Mutating an antibody Fv against an Hpt domain protein

The target was an Hpt domain protein from unclassified Bacteroidota: MASFSDLTFLKSFTGSDTAKITKYVMMFLNSTPKCLEDIKLYHSNQDWKSLKTAVHTLKSQLKYMGVAKAEELATTIERNAGDQTNLDQLGALIPDLESITLQACDELKDELTRL

The starting Fv, numbered sequentially along each chain: VH: QVQLPESGPRLVKPSETLSLTCSVSGESISNSKNAWTWIRQHPGKGLEWIGNIHGSGRTNYSPSLKTRLTISIDTSKNQFYLRLNSATAADTAVYYCARATLRLRSRDGELYSIDVWGQGTTVTVSS VL: DIVMTQSPLSLPVTPGEPASISCRSSQSLAISLGVSSLDWYLQKPGQSPQLLIYLVPLRDSGVPDRFSGSGSGTYFTLKISRVEAEDVGVYYCMQSLNGLYTFGQGTKVEIK

In silico complex, binder last:
């Protein structure tokens, strides 16, 4: 019952190699909490350049894990930080990005019990 | 919130059976992803895994204790139990019940981690 | 039986400094998927043990990112990037391969 993540792309990308899929899922699970904390820190410090870079990196990983809703939020946040427009919206967008991304992490942890 | 209180006699005489109960609250003991676990810690020493039981009744026992050890489950009471026969002073320890939950399943095994621990109960084996 | 050997057994630390604990297994903990069955637990003074890290690098919920696990096969490391007073206690590695579980002897971390 994966409602936030979709491993279709990763399966195609890896040729359905279970060991590679496991490796990429574990890398995502390991790195994502720190990445989200960095994003929140950069926002609170108004460090828009670092925010853009961090969100860009997360966006790529979200694409690999098929987290489309979070990928869309990351795209918006990246553009707003890069253009320095609609910055007042970031206070709502970043918690939404975090919530969806963490729920996807929970789904991916469950996927490890079904490989 | 899952809680795992241990209960049972705190003093056991040598040659008698050490018996403990773990009462599981906050979750059904029948959950297929959990292994209900006993661990002990001798005075001033490290942790020693004793064994586990799954909701299905499947058990795994530490080889060093296997000949004296029975772990059982009662799903209607949401409890699981430790019996260790022929107790000696070497069995004096703090006994923990714990929940091990499935983290990864593969063709060559299932990997669990122990994510919930009881508070522990001290059992002394002495005449 | 798989034997788990920790080093050091006693680790006095200064708050704010890094700490590193190693764990070695008598045989490979890797399964066919390339994952190693190695967890880390902390027992703070007077408390029950708690899970810190599972499947080598994954932190349990609520565990600070100053804790990191690494390694594969037979050799594993837990690092604390900046030790805090609340990090004192005994750290245990544990393997769970083949449904039989073994703890290391423990490493006592204390403020010097």
């Amino acid at each position: 019952m994966a409602s936030f993540s979709d491993l279709t792309f990763l399966k195609s990308f890896t040729g359905s190699d279970t060991a590679k899929i496991t490796k990429y899922v574990m890398m995502f699970l390991n790195s994502t909490p720190k990445c989200l904390e960095d994003i929140k820190l950069y926002h609170s410090n108004q460090d828009w350049k670092s925010l853009k870079t961090a969100v860009h990196t997360l966006k790529s990983q979200l694409k690999y894990m098929g987290v489309a809703k979070a990928e869309e939020l990351a795209t918006t946040i990246e553009r707003n930080a890069g253009d320095q427009t609609n910055l007042d919206q970031l206070g709502a967008l970043i918690p939404d990005l975090e919530s969806i991304t963490l729920q996807a992490c929970d789904e991916l942890k469950d996927e490890l019990t079904r490989l | 919130q899952v809680q795992l209180p241990e209960s049972g006699p705190r003093l056991v005489k040598p040659s008698e059976t050490l018996s403990l109960t773990c009462s599981v609250s906050g979750e059904s003991i029948s959950n297929s992803k959990n292994a209900w676990t006993w661990i002990r810690q001798h005075p001033g020493k490290g942790l020693e895994w004793i064994g586990n039981i799954h909701g299905s009744g499947r058990t795994n026992y530490s080889p060093s204790l296997k000949t004296r050890l029975t772990i059982s489950i009662d799903t209607s009471k949401n409890q699981f139990y430790l019996r260790l026969n022929s107790a000696t002073a070497a069995d004096t320890a703090v006994y923990y019940c714990a929940r091990a939950t499935l983290r990864l399943r593969s063709r060559d095994g299932e990997l669990y981690s122990i994510d919930v621990w009881g508070q522990g109960t001290t059992v002394t084996v002495s005449s | 039986d798989i034997v788990m050997t920790q080093s050091p057994l006693s680790l006095p630390v200064t708050p704010g400094e890094p700490a590193s604990i190693s764990c070695r297994s008598s045989q490979s903990l890797a399964i066919s998927l390339g994952v190693s069955s190695l967890d880390w637990y902390l027992q703070k003074p007077g408390q029950s043990p708690q899970l810190l890290i599972y499947l080598v690098p994954l932190r349990d919920s609520g565990v600070p990112d100053r804790f990191s696990g690494s390694g594969s096969g037979t050799y594993f490391t837990l690092k604390i990037s900046r030790v805090e007073a609340e990090d004192v206690g005994v750290y245990y590695c544990m393997q769970s391969l083949n449904g039989l579980y073994t703890f290391g002897q423990g490493t006592k971390v204390e403020i010097k």

All structures and binding effects here were predicted by computation, and none was measured.

Trial 1. With heavy-chain T101K and light-chain L100I in place, the binder's hold on the target was predicted to tighten. Neither position, in CDR-H3 and CDR-L3 respectively, touched the target consistently before or after, and light-chain V35 even lost its packing against target M26. The contacts therefore did not explain the gain. Both mutations were carried forward into the parent, the best design so far.

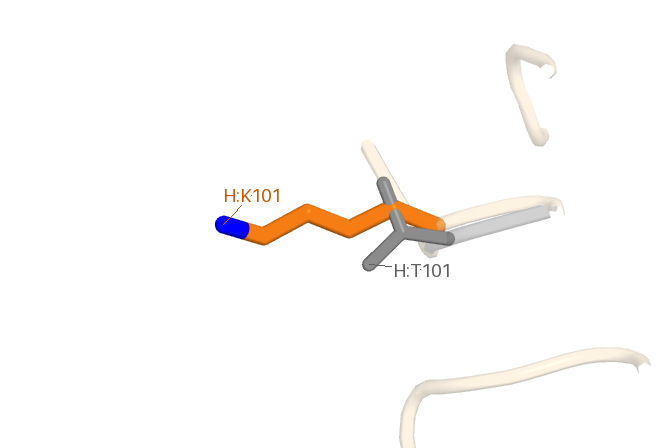
Heavy-chain T101K, with the old side chain gray and the new one orange; target residues, blue in the close-ups, are too distant to appear here. The close-ups each come from a single predicted structure, whose polar contacts are dashed; the text follows the consensus of the predictions, so the two can differ.

Trial 2. The variant with heavy-chain K33L and R105I was predicted to bind far more weakly than the parent. In the parent, K33 in CDR-H1 formed a salt bridge with target D110 and a hydrogen bond to target T113, despite the nearby positive charge of target R114. Heavy-chain R105 in CDR-H3 packed against T113 and hydrogen-bonded to the target backbone at L112 and T113. The variant could not be placed reliably on the target. Leucine cannot supply lysine's polar bonds, and branched isoleucine may have fitted poorly where arginine lay, so either could have been responsible.

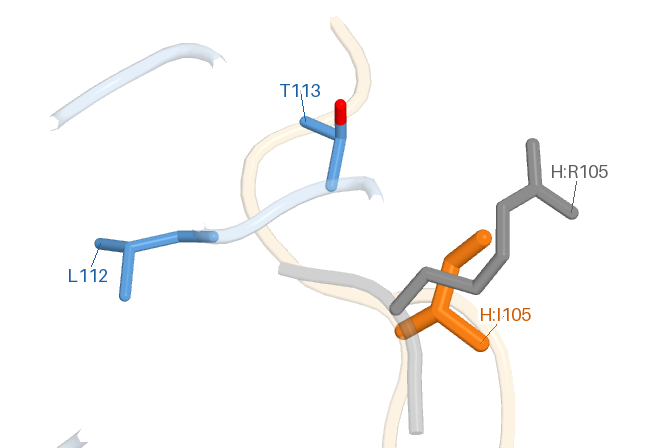
Heavy-chain R105I beside target L112 and T113, with the variant laid onto the parent's pose.

Trial 3. The short version for heavy-chain H54Y and L104I: likely no change in predicted binding. Position 54 in CDR-H2 made no lasting target contact with either ring. In CDR-H3, L104 had grazed target T22, L112 and T113, and isoleucine grazed L112, T113 and L115 instead. Light-chain V35 regained target M26 while light-chain L33 lost its packing on target A19. This looked like an even trade of small contacts, and the parent stayed.

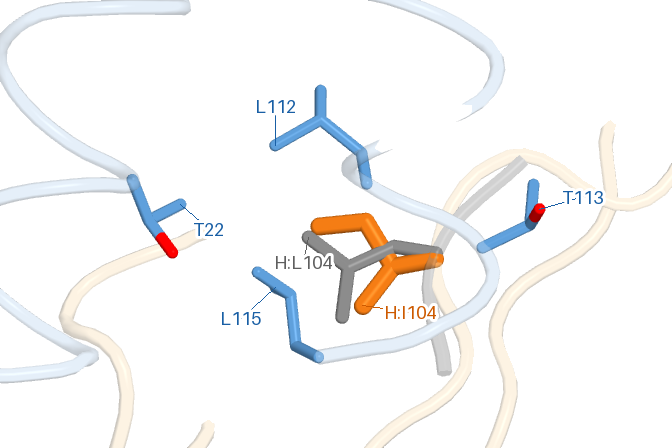
Heavy-chain L104I with target T22, L112, T113 and L115.

Trial 4. Modeling suggested that, with heavy-chain K33R and R103Q, the binder lost a great deal of affinity. Arginine at 33 kept the salt bridge to target D110 and the hydrogen bond to T113, and still sat near target R114. In CDR-H3, R103 had lightly touched target K109, L112 and T113, while glutamine reached only the latter two. Heavy-chain L104 even packed more closely on L112. Little in these contacts accounted for so large a loss, and the pair was discarded.

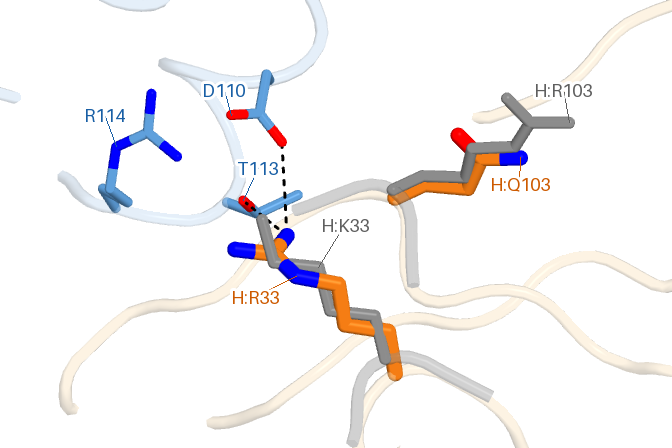
Heavy-chain K33R and R103Q, with target D110, T113 and R114.

Trial 5. The heavy-chain R103P plus light-chain L33Q variant was one to drop, with much weaker predicted binding. Light-chain L33 in CDR-L1 had packed against target T18 and A19, whereas glutamine only brushed those residues, T22 and L115. A polar amide was plausibly a poor partner for the methyl groups of that patch. Proline at 103 lost the light touch on target K109 and may have constrained CDR-H3. New packing of heavy-chain L104 on target L112 and light-chain V35 on target M26 did not make up the difference.

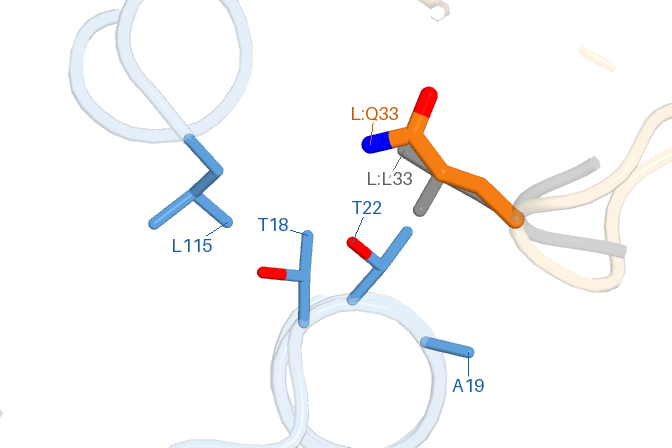
Light-chain L33Q with target T18, A19, T22 and L115.

Trial 6. With light-chain L33M and L58W present, the binder's grip was predicted to loosen sharply. L33 had rested on target T18 and A19, and L58 in CDR-L2 had packed against target M26, L29 and N30. No dependable binding pose emerged for the variant, so its contacts could not be read. Both replacements were hydrophobic, which suggested that shape mattered too: tryptophan may have been too bulky for that helix face, or flexible methionine a poorer fit than leucine.

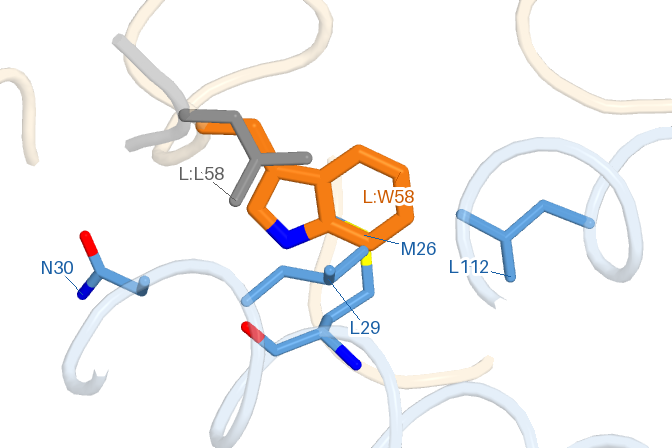
Light-chain L58W with target M26, L29, N30 and L112, the variant overlaid on the parent's pose.

Trial 7. The variant carrying heavy-chain R103K and light-chain Y54R fell far short of the parent in predicted binding. Both R103 and the framework residue Y54 had made only marginal contact with target K109, and the variant's position on the target was uncertain. Arginine at 54 would have brought another positive charge near that lysine, so repulsion was one possible cause. Lysine at 103 kept the charge but gave up arginine's broad hydrogen-bonding group, and could not be ruled out.

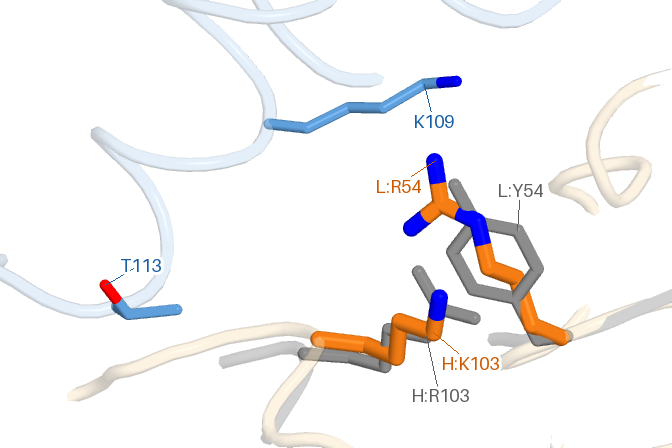
Heavy-chain R103K and light-chain Y54R with target K109 and T113, the variant placed on the parent's pose.

Trial 8. In brief, for heavy-chain L104V and light-chain R59Q: binding was predicted to be far worse. L104 had skimmed target T22, L112 and T113, and R59 in CDR-L2 had just reached target N30. The variant settled into no trustworthy pose. Valine shortened a hydrophobic side chain and glutamine removed a charge, but such faint original contacts did not explain the size of the loss. The parent was retained.

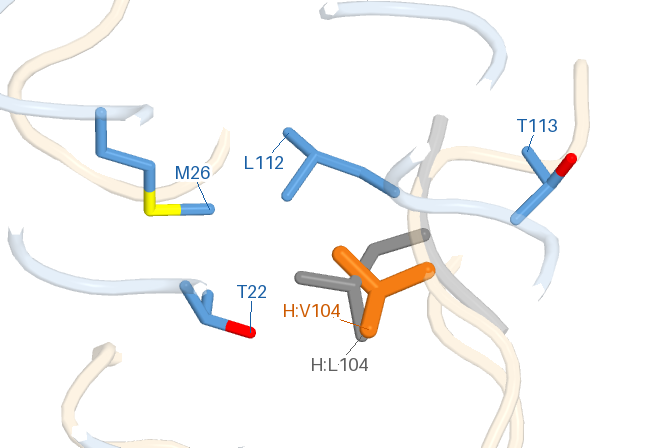
Heavy-chain L104V with target T22, M26, L112 and T113.

Trial 9. Modeling indicated that, with heavy-chain L104I and light-chain S36N, the binder gained affinity. Where leucine had only grazed the target, I104 packed against target L112, a good hydrophobic match, and light-chain V35 again packed on target M26. Position 36 in CDR-L1 had no persistent contact as serine or asparagine. L104I had brought no gain alongside H54Y in trial 3, so its effect appeared to depend on its partner; N36 may have helped by positioning neighboring V35. Both mutations joined the parent.

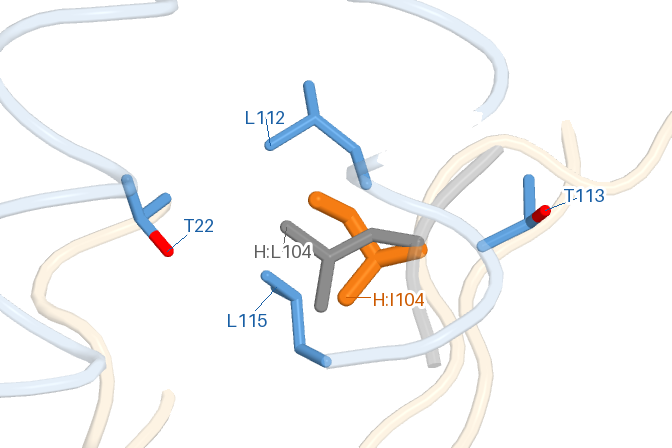
Heavy-chain L104I among target T22, L112, T113 and L115.

Trial 10. The heavy-chain R103S and light-chain L33V variant was a reject, predicted to bind much more weakly. Serine at 103 still brushed target K109, L112 and T113, as arginine had. The clearer change was at light-chain 33, where leucine had packed on target T18 and A19 and valine made no consistent contact. Valine was probably too short, although losing R103 may also have mattered in ways the contacts did not show.

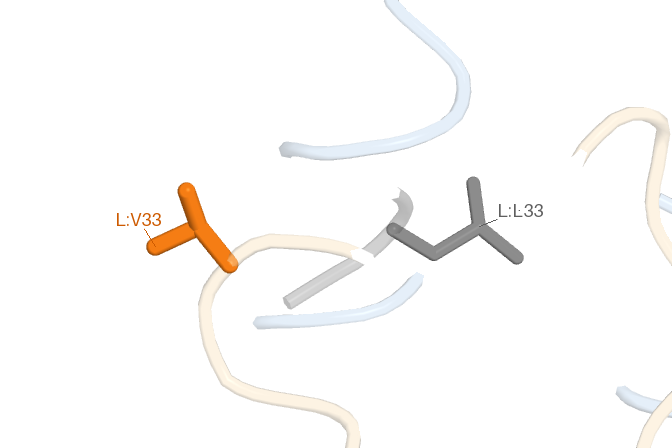
Light-chain L33V, with the parent laid onto the variant's pose and no target residue near enough to draw.

Trial 11. Once heavy-chain K33I and I104A were introduced, the modeled hold on the target weakened greatly. K33 had bonded to target D110 and T113, and I104 had packed against target L112. The variant had no credible pose. Isoleucine could not form a salt bridge, and alanine likely fell short of L112, so the pair probably removed a polar anchor and a hydrophobic one together.

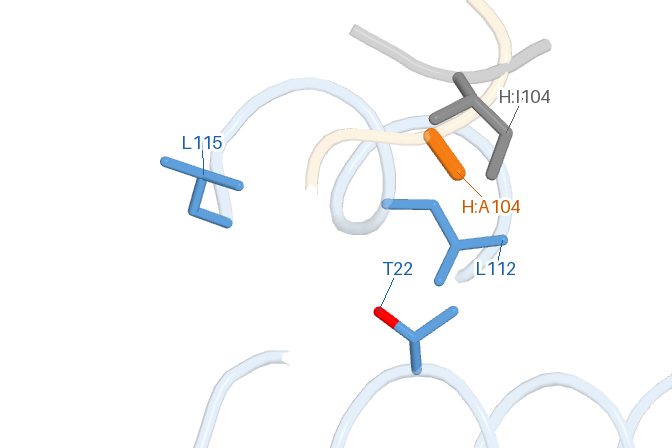
Heavy-chain I104A with target T22, L112 and L115.

Trial 12. The light-chain L33N and R59Q variant underperformed the parent in predicted binding. Asparagine at 33 kept the packing on target A19 but lost T18, consistent with a poorer fit for a small polar group. R59 had lightly touched target N30 and K34, while glutamine had no stable contact. A salt bridge from light-chain D65 to target K34 also disappeared, as did a backbone hydrogen bond between heavy-chain R105 and target L115. The cost seemed spread across the interface, and neither mutation was kept.

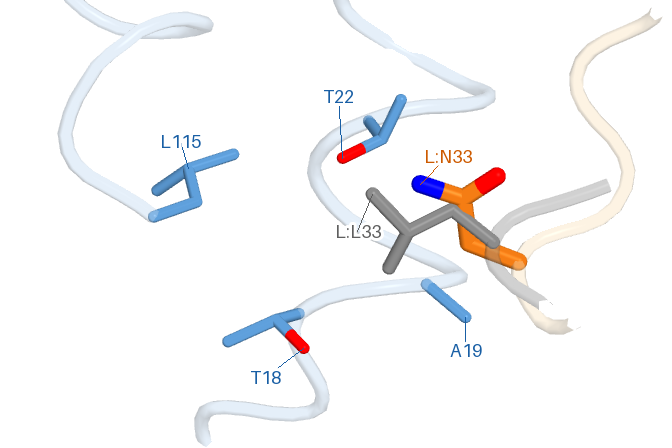
Light-chain L33N with target T18, A19, T22 and L115.

Trial 13. The upshot for heavy-chain R107K and light-chain I31T: better predicted binding. R107 in CDR-H3 had made no regular target contact, and lysine only just reached target L115. Position 31 in CDR-L1 stayed out of steady contact with either side chain. That was too little to explain the gain or to credit either mutation. Both were carried into the parent.

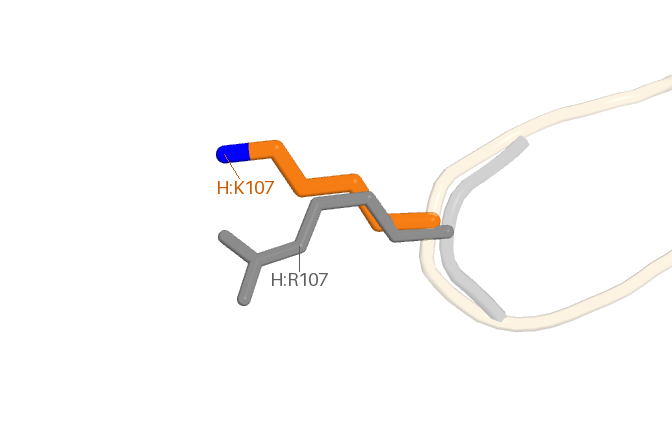
Heavy-chain R107K, with no target residue close enough to be shown.

Trial 14. The models suggested that, with heavy-chain R105Y and light-chain L55V, the binder lost affinity. R105 had made backbone-to-backbone hydrogen bonds with target L112 and L115 and packed on T113. Tyrosine preserved the L112 bond and the packing but lost the L115 bond, perhaps because its rigid ring shifted the loop or the target's tail. Position 55 in CDR-L2 only grazed target M26 as either leucine or valine. The parent stood.

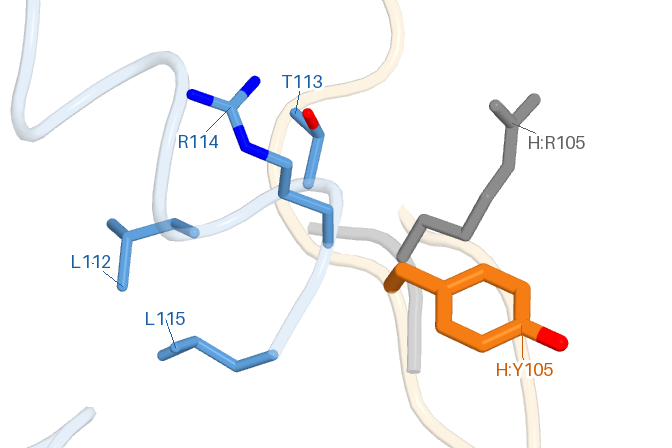
Heavy-chain R105Y with target L112, T113, R114 and L115.

The best design came from trial 13 and combined heavy-chain T101K, L104I and R107K with light-chain I31T, S36N and L100I. It had a confidently modeled interface and was predicted to bind far better than the start: VH: QVQLPESGPRLVKPSETLSLTCSVSGESISNSKNAWTWIRQHPGKGLEWIGNIHGSGRTNYSPSLKTRLTISIDTSKNQFYLRLNSATAADTAVYYCARAKLRIRSKDGELYSIDVWGQGTTVTVSS VL: DIVMTQSPLSLPVTPGEPASISCRSSQSLATSLGVNSLDWYLQKPGQSPQLLIYLVPLRDSGVPDRFSGSGSGTYFTLKISRVEAEDVGVYYCMQSLNGIYTFGQGTKVEIK

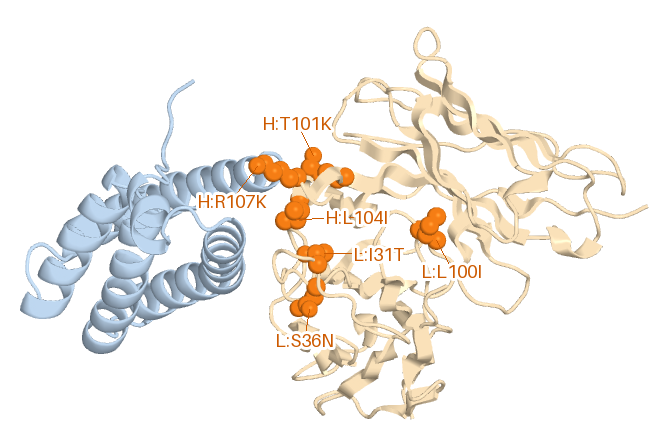
The final complex, with the target pale blue, the binder pale orange and the side chains that differ from the start as orange spheres.

Every mutation was tested in a pair, so preferences at single positions remained inferences. At the target's C-terminal end, the predictions favored lysine at heavy-chain 33 to bond with D110 and T113, and arginine at heavy-chain 105, whose backbone paired with L112 and L115. Hydrophobic packing there came from heavy-chain L102 on T113 and I104 on L112. Along the target's helix from T18 to N30, they favored medium-sized nonpolar side chains: light-chain L33 on T18 and A19, V35 on M26, P57 on N30, and L58 on M26, L29 and N30.

The predictions argued against shrinking heavy-chain 104, enlarging light-chain 58, adding positive charge near target K109, or replacing light-chain R59. Every variant that replaced heavy-chain K33, R103 or R105, or light-chain L33, was also predicted to bind worse, even with conservative substitutions. The computed gains came from leaving those residues intact and making mostly modest changes beside them.